# Edits to a minibinder against a SnoaL-like protein

The target was a SnoaL-like domain-containing protein from Sordariomycetes.

Target sequence: MSEIQLNSNSVSLGDWVDELFKKIFFQPDDALSKEVFTEYIAPDLLVRYNHSRFTYDQFLDAITQGRMKDSMSIQSNDEIQAWDAPDGSGAGCVAHMSLFTLTDKQTNQAVKSSSLILANVQVRDGKRVLAELTEIAK

Starting minibinder: QSFPLRVMNGAEKLAKEYAKENGLKKVTLEVALKYLQENPKKVAPGDSEDAVRAYLSSPAMRFQLDRFLAAL

Predicted starting complex, target first:
């Protein structure tokens, strides 16, 4: 029953990315979401989301504004594949598929969505950061 | 509710109505964004049309609408 620590380079990449997304997207505390984003997302982040591209600032802004409208809850999250960098640093890549629900905070209407992600995790100054994210969402 | 919420809510409502009228598979993100840009008063009637158009062009609006249309 270990708690996943984002400052750990020894927890599996899949678990690390799951905890990162949990704190940014799948919990109600906006300040925590922003703190985790600022700490663990690389400032030079590149996001591809379907046919769209976002920089760090654009992605942070989209998350901040989206959290004003919806809450997100996870139903399932399945790791597809992980590749650990051979240098043993904790860097690598992981792909997973998640099912989640967006609930409109005003109307309480809920819709279900799915997301396939590919996360590129680098180690900078001894700390894991998300450096690249590709997402197919529907 | 705040200006971003008014635009996001109006955009989703109008895009859903447009998709029902024109076939859900035919209304992609770019088609929806074009329709919304052409109809800012329908999106957020109490707000400046220029302000609404500017927000509709924002990455935040694009992200939110893409998620919304994907979930339809």
């Amino acid at each position: 029953m270990s708690e996943i620590q984002l400052n750990s380079n020894s927890v599996s990449l899949g678990d690390w990315v799951d905890e990162l997304f949990k704190k940014i997207f799948f919990q109600p505390d906006d300040a925590l979401s922003k703190e985790v984003f600022t700490e663990y997302i690389a400032p030079d982040l590149l996001v591809r989301y379907n046919h769209s591209r976002f920089t760090y600032d654009q992605f942070l802004d989209a998350i901040t504004q989206g959290r004003m409208k919806d809450s997100m809850s996870i139903q399932s999250n399945d790791e597809i594949q992980a590749w650990d960098a051979p240098d043993g640093s904790g860097a690598g890549c992981v792909a997973h598929m998640s099912l989640f629900t967006l609930t409109d905070k005003q109307t309480n209407q809920a819709v279900k969505s799915s997301s396939l992600i590919l996360a590129n995790v680098q180690v900078r100054d001894g700390k894991r950061v998300l450096a690249e994210l590709t997402e197919i969402a529907k | 509710q705040s200006f971003p919420l008014r635009v996001m809510n109006g955009a989703e409502k109008l895009a859903k109505e447009y998709a029902k009228e024109n076939g859900l598979k035919k209304v992609t993100l770019e088609v929806a964004l074009k329709y919304l840009q052409e109809n800012p008063k329908k999106v957020a009637p109490g707000d400046s049309e220029d302000a609404v158009r500017a927000y509709l062009s924002s990455p935040a609006m694009r992200f939110q609408l893409d998620r919304f249309l994907a979930a339809l």

All structures and effects on binding below are computed estimates, plausible but never measured.

1. The first candidate combined R62H and A71Q. In the binder's fourth helix, R62 had hydrogen-bonded to target S52, and A71 had rested against target V111. The pair underperformed the starting design in silico and was dropped. No reliable binding mode emerged, leaving the responsible edit unclear.

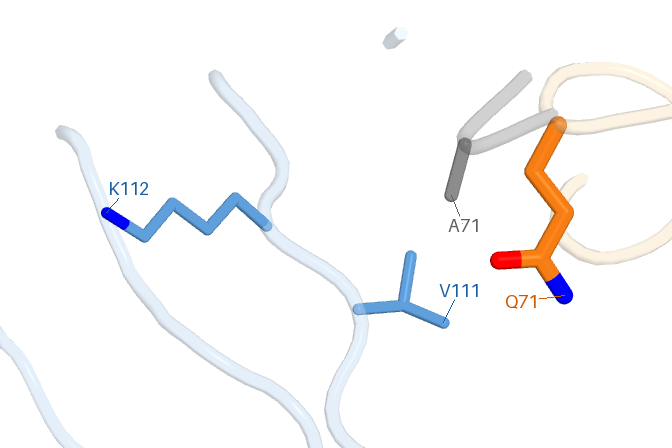
A71Q near target V111 and K112, with the old side chain gray, the new one orange and target residues blue. Dashes in these pictures mark polar contacts in a single prediction; only those that persist from model to model count as bonds in the text.

2. Q1F replaced a hydrogen-bond partner of target Q106, while F63Y added a hydroxyl to a fourth-helix ring lying among target Y49, F54, F59 and A62. The predicted effect was negative, and the starting design stayed. The complex was uncertain, although losing glutamine's polar side chain may have contributed.

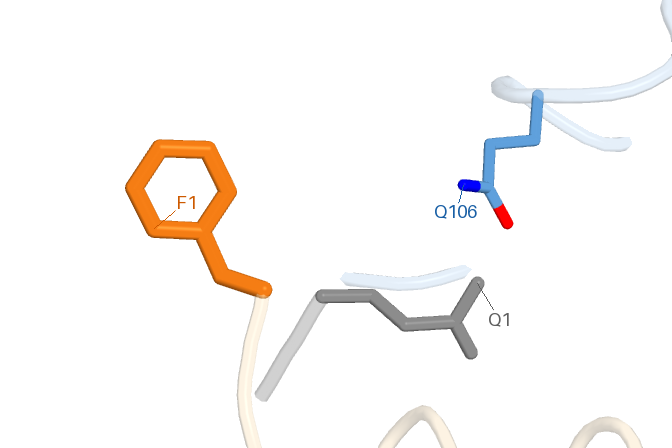
Q1F beside target Q106, overlaid on the earlier design's pose.

3. L5F altered a first-helix leucine that lay against target M68 and K69. It was predicted to be deleterious and was discarded. The binder could not be placed with confidence; perhaps a rigid aromatic ring fitted this helical surface less well than leucine.

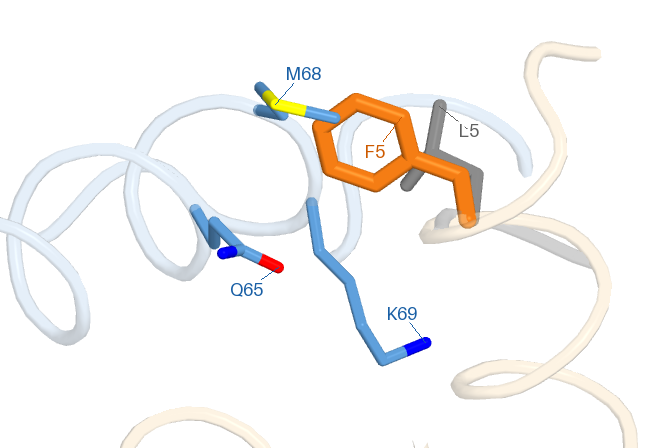
L5F superimposed on the earlier pose, with target Q65, M68 and K69.

4. P4D put a carboxylate in place of the neighbouring proline, which touched target M68. This candidate was a poorer predicted binder and was set aside. Its position remained unresolved, but a charge beside methionine could have been costly to shield from water.

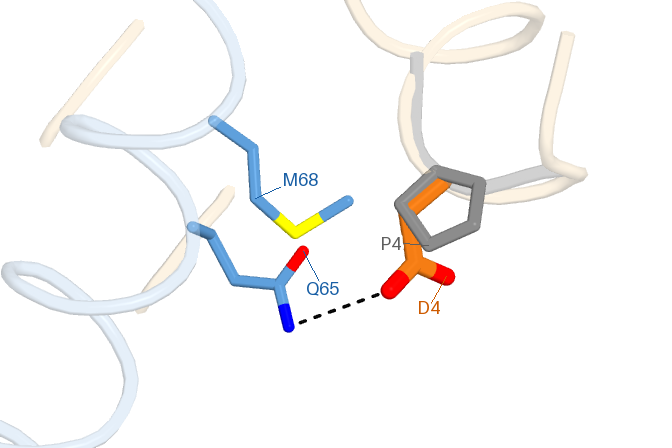
P4D alongside target Q65 and M68.

5. P40M, at a loop position without persistent target contact, accompanied F63Y, at the ring that met target Y49, F54, F59 and A62. The combination underperformed in silico, leaving the running best unchanged. Without a dependable complex, an effect on the loop could not be distinguished from one at the interface.

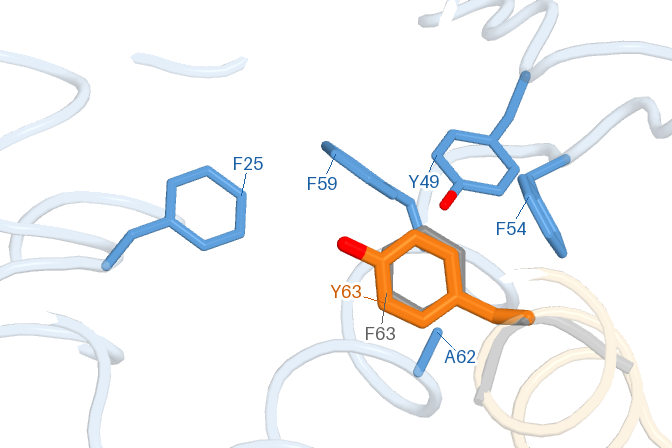
F63Y among target F25, Y49, F54, F59 and A62.

6. P4N replaced the proline against target M68, and F68Y changed a fourth-helix residue with no lasting target contact. The pair was predicted to be beneficial and became the running best. Binder N4 hydrogen-bonded to target Q65, whereas Y68 still lacked a steady partner. Binder M8 and R67 gained contacts with target Q65 and M72, respectively, and binder Q64 exchanged target K69 and D70 for a hydrogen bond to the A62 backbone. A neutral amide plausibly suited Q65, although neither edit was tested alone.

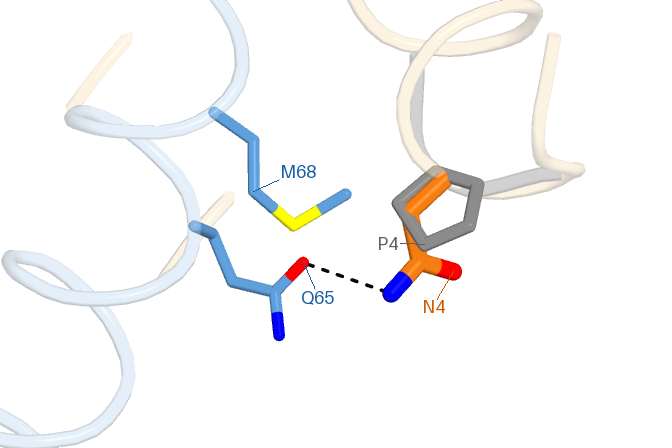
P4N alongside target Q65 and M68.

7. R62H, now alone, replaced the arginine bonded to target S52. Its predicted effect was negative, so arginine was retained. No trustworthy arrangement was found, but the shorter histidine may have been unable to reach the target's strand.

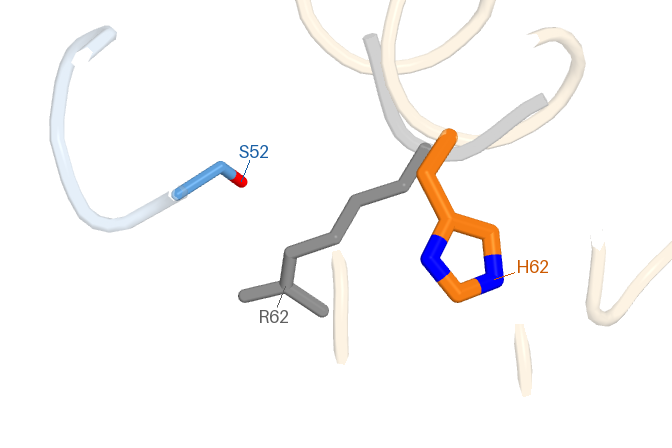
R62H next to target S52.

8. N9Y and E12Q altered the first helix. N9 had hydrogen-bonded to target K69 and Q106, while E12 had formed a salt bridge with K69 close to the like-charged target D104. The candidate was a far poorer predicted binder, with no clear docking position, and was dropped. Losing the charge pair and enlarging a small polar residue may have outweighed any relief of repulsion.

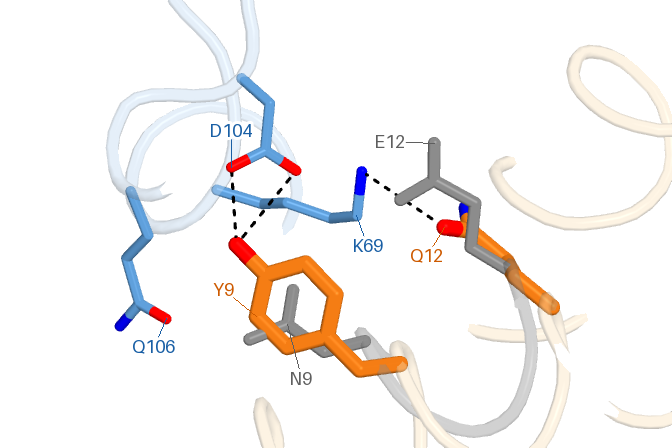
N9Y and E12Q with target K69, D104 and Q106.

9. F63Y was tried alone, at the ring contacting target Y49, F54, F59 and A62. It outperformed the running best in silico and was carried forward. Tyrosine kept those partners, while binder A60 lost touch with target D61 and binder R67 with target M72, so the contacts did not explain the gain. The setbacks in candidates 2 and 5 may have reflected the accompanying edits or the earlier background.

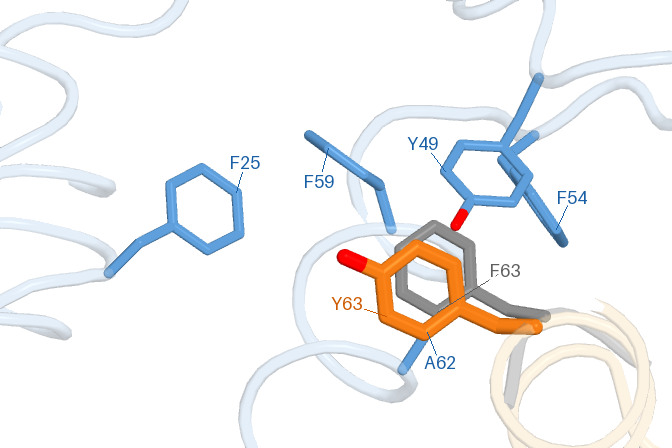
F63Y surrounded by target F25, Y49, F54, F59 and A62.

10. Y63M removed the ring from the same target patch, and Q64N shortened a glutamine that only grazed target A62, G66 and D70. Together they were predicted to be roughly neutral and were not adopted. Binder M63 kept the ring's partners and added target I63, while binder N64 hydrogen-bonded to the target's A62 backbone. Binder Y68 gained a hydrogen bond to target D70, but binder L5 lost target M68. Flexible, nonpolar methionine apparently could fill the patch, though gains and losses may have cancelled.

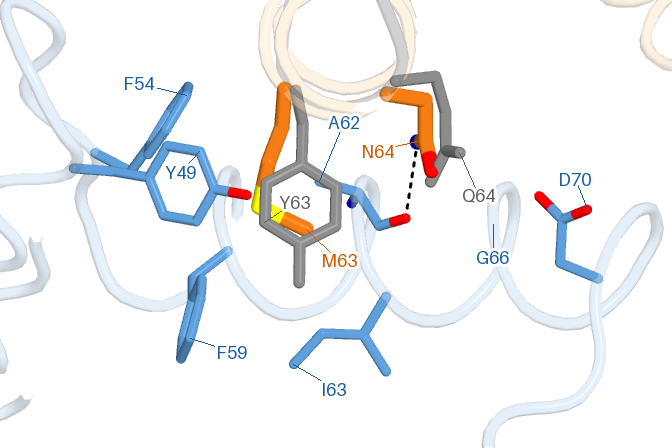
Y63M and Q64N facing target Y49, F54, F59, A62, I63 and D70.

11. L5F and E12Q revisited the leucine against target M68 and K69 and the glutamate paired with K69. The predicted effect was strongly negative, and neither was kept. The binding geometry was undetermined. L5F had already fared poorly alone, and removing the salt bridge may have compounded that.

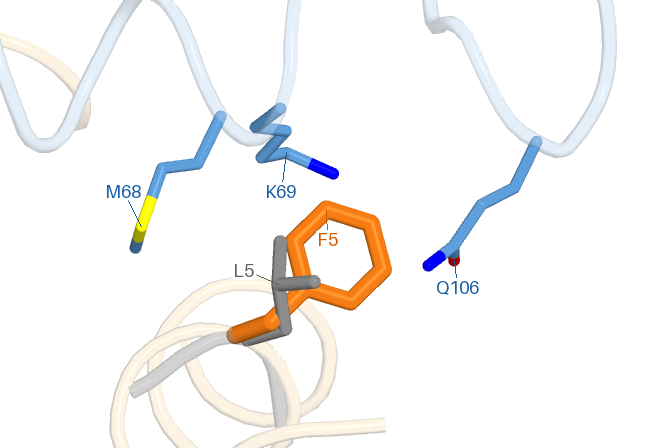
L5F laid over the earlier pose, near target M68, K69 and Q106.

12. Q1K changed the hydrogen-bond partner of target Q106, and Y63E the ring among target Y49, F54, F59 and A62. This candidate underperformed markedly in silico and was discarded. It yielded no credible complex. A carboxylate would probably be ill suited to that aromatic patch, although Q1K could also have contributed.

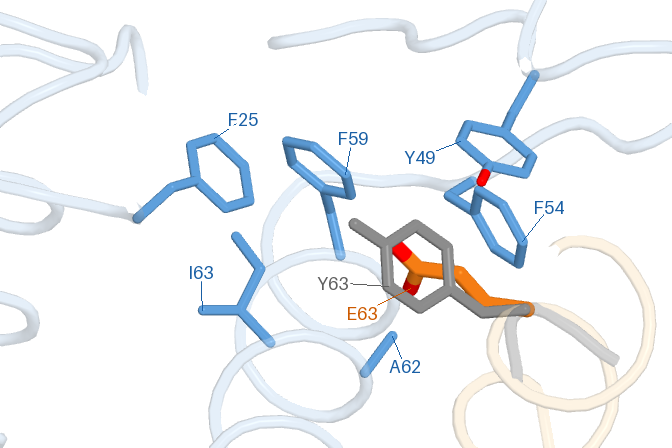
Y63E overlaid on the earlier pose, among target Y49, F54, F59 and A62.

13. Y63V and R67I placed branched side chains in the fourth helix, where Y63 occupied the aromatic patch and R67 lightly brushed target Y49, M72 and L102. They were predicted to be highly deleterious and were rejected. Placement on the target was uncertain. Valine may have been too short for the patch, and β-branching at both positions could have strained the helix.

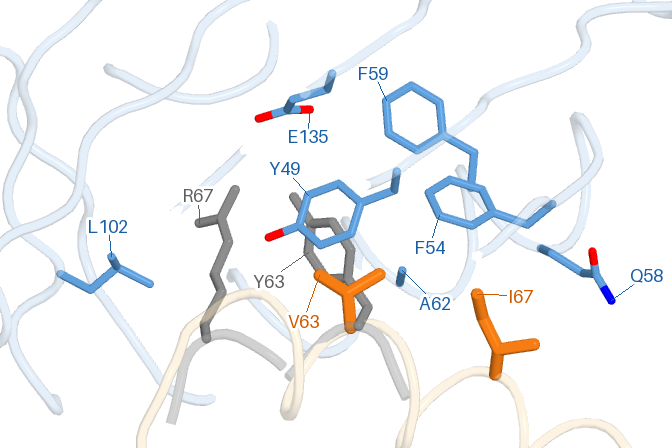
Y63V and R67I with target Y49, F54, F59, A62 and L102.

14. L5D and M8D introduced acids where L5 touched target M68 and K69, and M8 touched target Q65 and K69. The result was a much poorer predicted binder, so the running best stood. No binding mode was well supported. Despite the lysine's positive charge, this surface seemed to favor nonpolar packing at one or both positions.

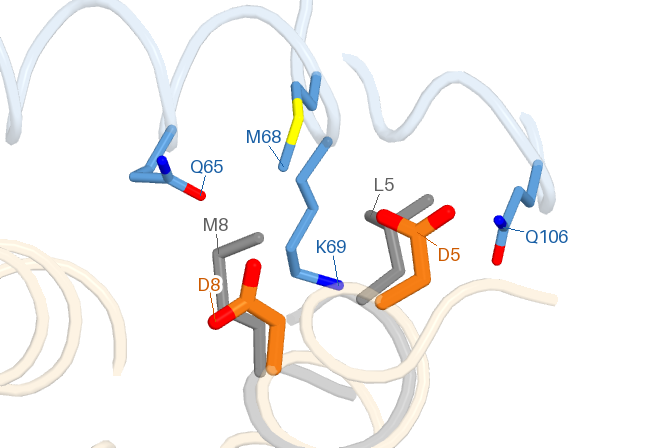
L5D and M8D superimposed on the earlier pose, beside target Q65, M68 and K69.

15. E12D and Q64N each shortened a side chain by one methylene. E12 had paired with target K69 near D104, and Q64 had skimmed target A62, G66 and D70. The predicted effect was strongly positive, and the candidate became the running best. Binder D12 kept the salt bridge and also lay against K69, still close to D104. Binder N64 hydrogen-bonded to the A62 backbone, and binder Y68 both rested on and hydrogen-bonded to D70, while binder M8 lost target Q65. Shorter side chains may have allowed a closer fit, but neither edit was isolated.

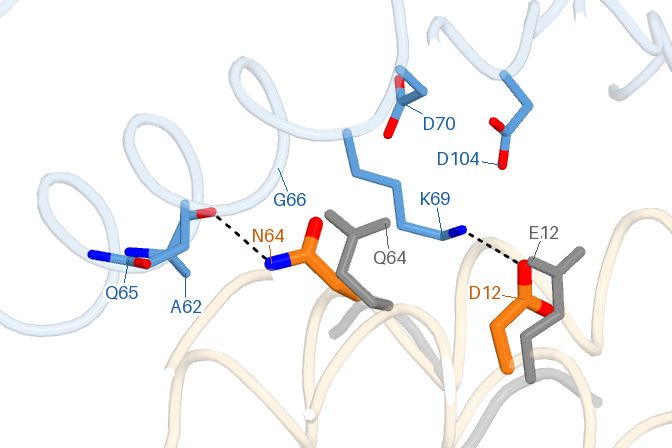
E12D and Q64N near target A62, G66, K69, D70 and D104.

16. P59A and A71V changed opposite ends of the fourth helix, where P59 met target F54 and Q58, and A71 met target V111. The pair underperformed substantially in silico and was dropped. With the complex poorly defined, lost proline packing and crowding by valine both remained possible causes.

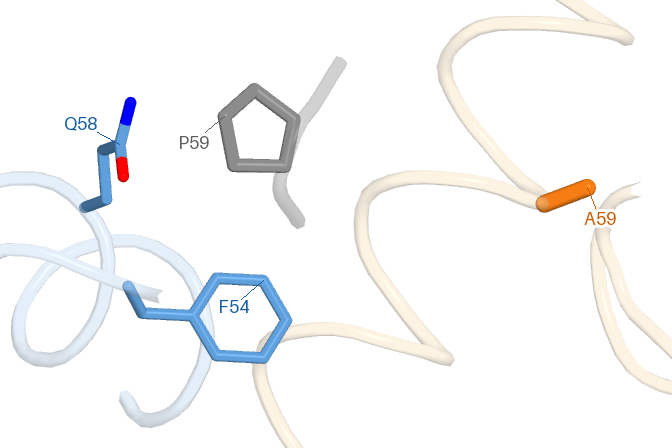
P59A placed on the earlier pose, with target F54 and Q58.

17. Y55E replaced a third-helix tyrosine hydrogen-bonded to target Q65. Y68M replaced another that lay against target K69, D70 and L102 and hydrogen-bonded to D70. The edits were predicted to be strongly deleterious and were not retained. Binder E55 scarcely reached Q65, and binder M68 made no sustained contact. Binder N4 and N9 lost their hydrogen bonds to target Q65 and K69, respectively, and binder R67 shifted from target Y49 to L102. One or both tyrosines probably helped to seat the wider interface.

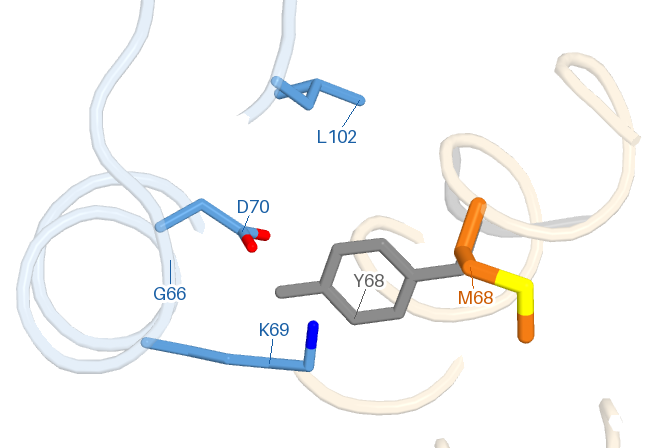
Y68M beside target G66, K69, D70 and L102.

The best design overall was candidate 15, which carried P4N, E12D, F63Y, Q64N and F68Y and was a far better predicted binder than the start.

Final sequence: QSFNLRVMNGADKLAKEYAKENGLKKVTLEVALKYLQENPKKVAPGDSEDAVRAYLSSPAMRYNLDRYLAAL

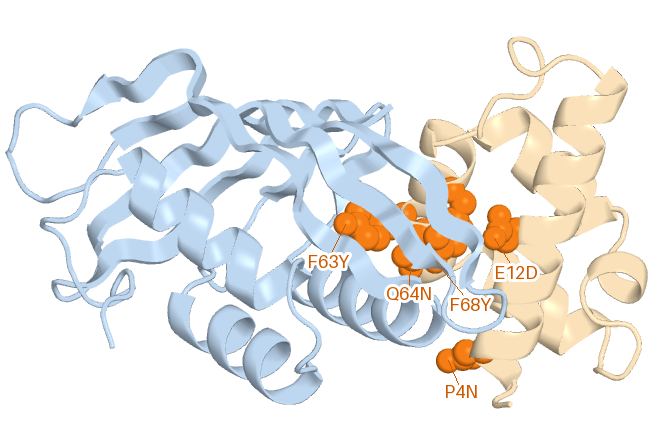
The final complex, with the target pale blue, the binder pale orange and side chains differing from the start as orange spheres.

The predictions favored a large, uncharged side chain at binder position 63, against target Y49, F54, F59 and A62. Tyrosine did best, and methionine appeared tolerable alongside Q64N. Nearby, the favored binder offered N64 to the target's A62 backbone, Y68 to D70, R62 to S52 and P59 to F54 and Q58. Along the target's helix, it used N4 and Y55 to hydrogen-bond to target Q65, and surrounded target K69 with nonpolar L5 and M8, polar N9 and the short acid D12.

The predictions disfavored aspartate at binder position 4, phenylalanine at 5 and histidine at 62. Less certainly, because the edits came in pairs, they argued against a small or charged residue at 63, acids at 5 and 8, replacing the tyrosines at 55 and 68, and removing the polar partners of target K69.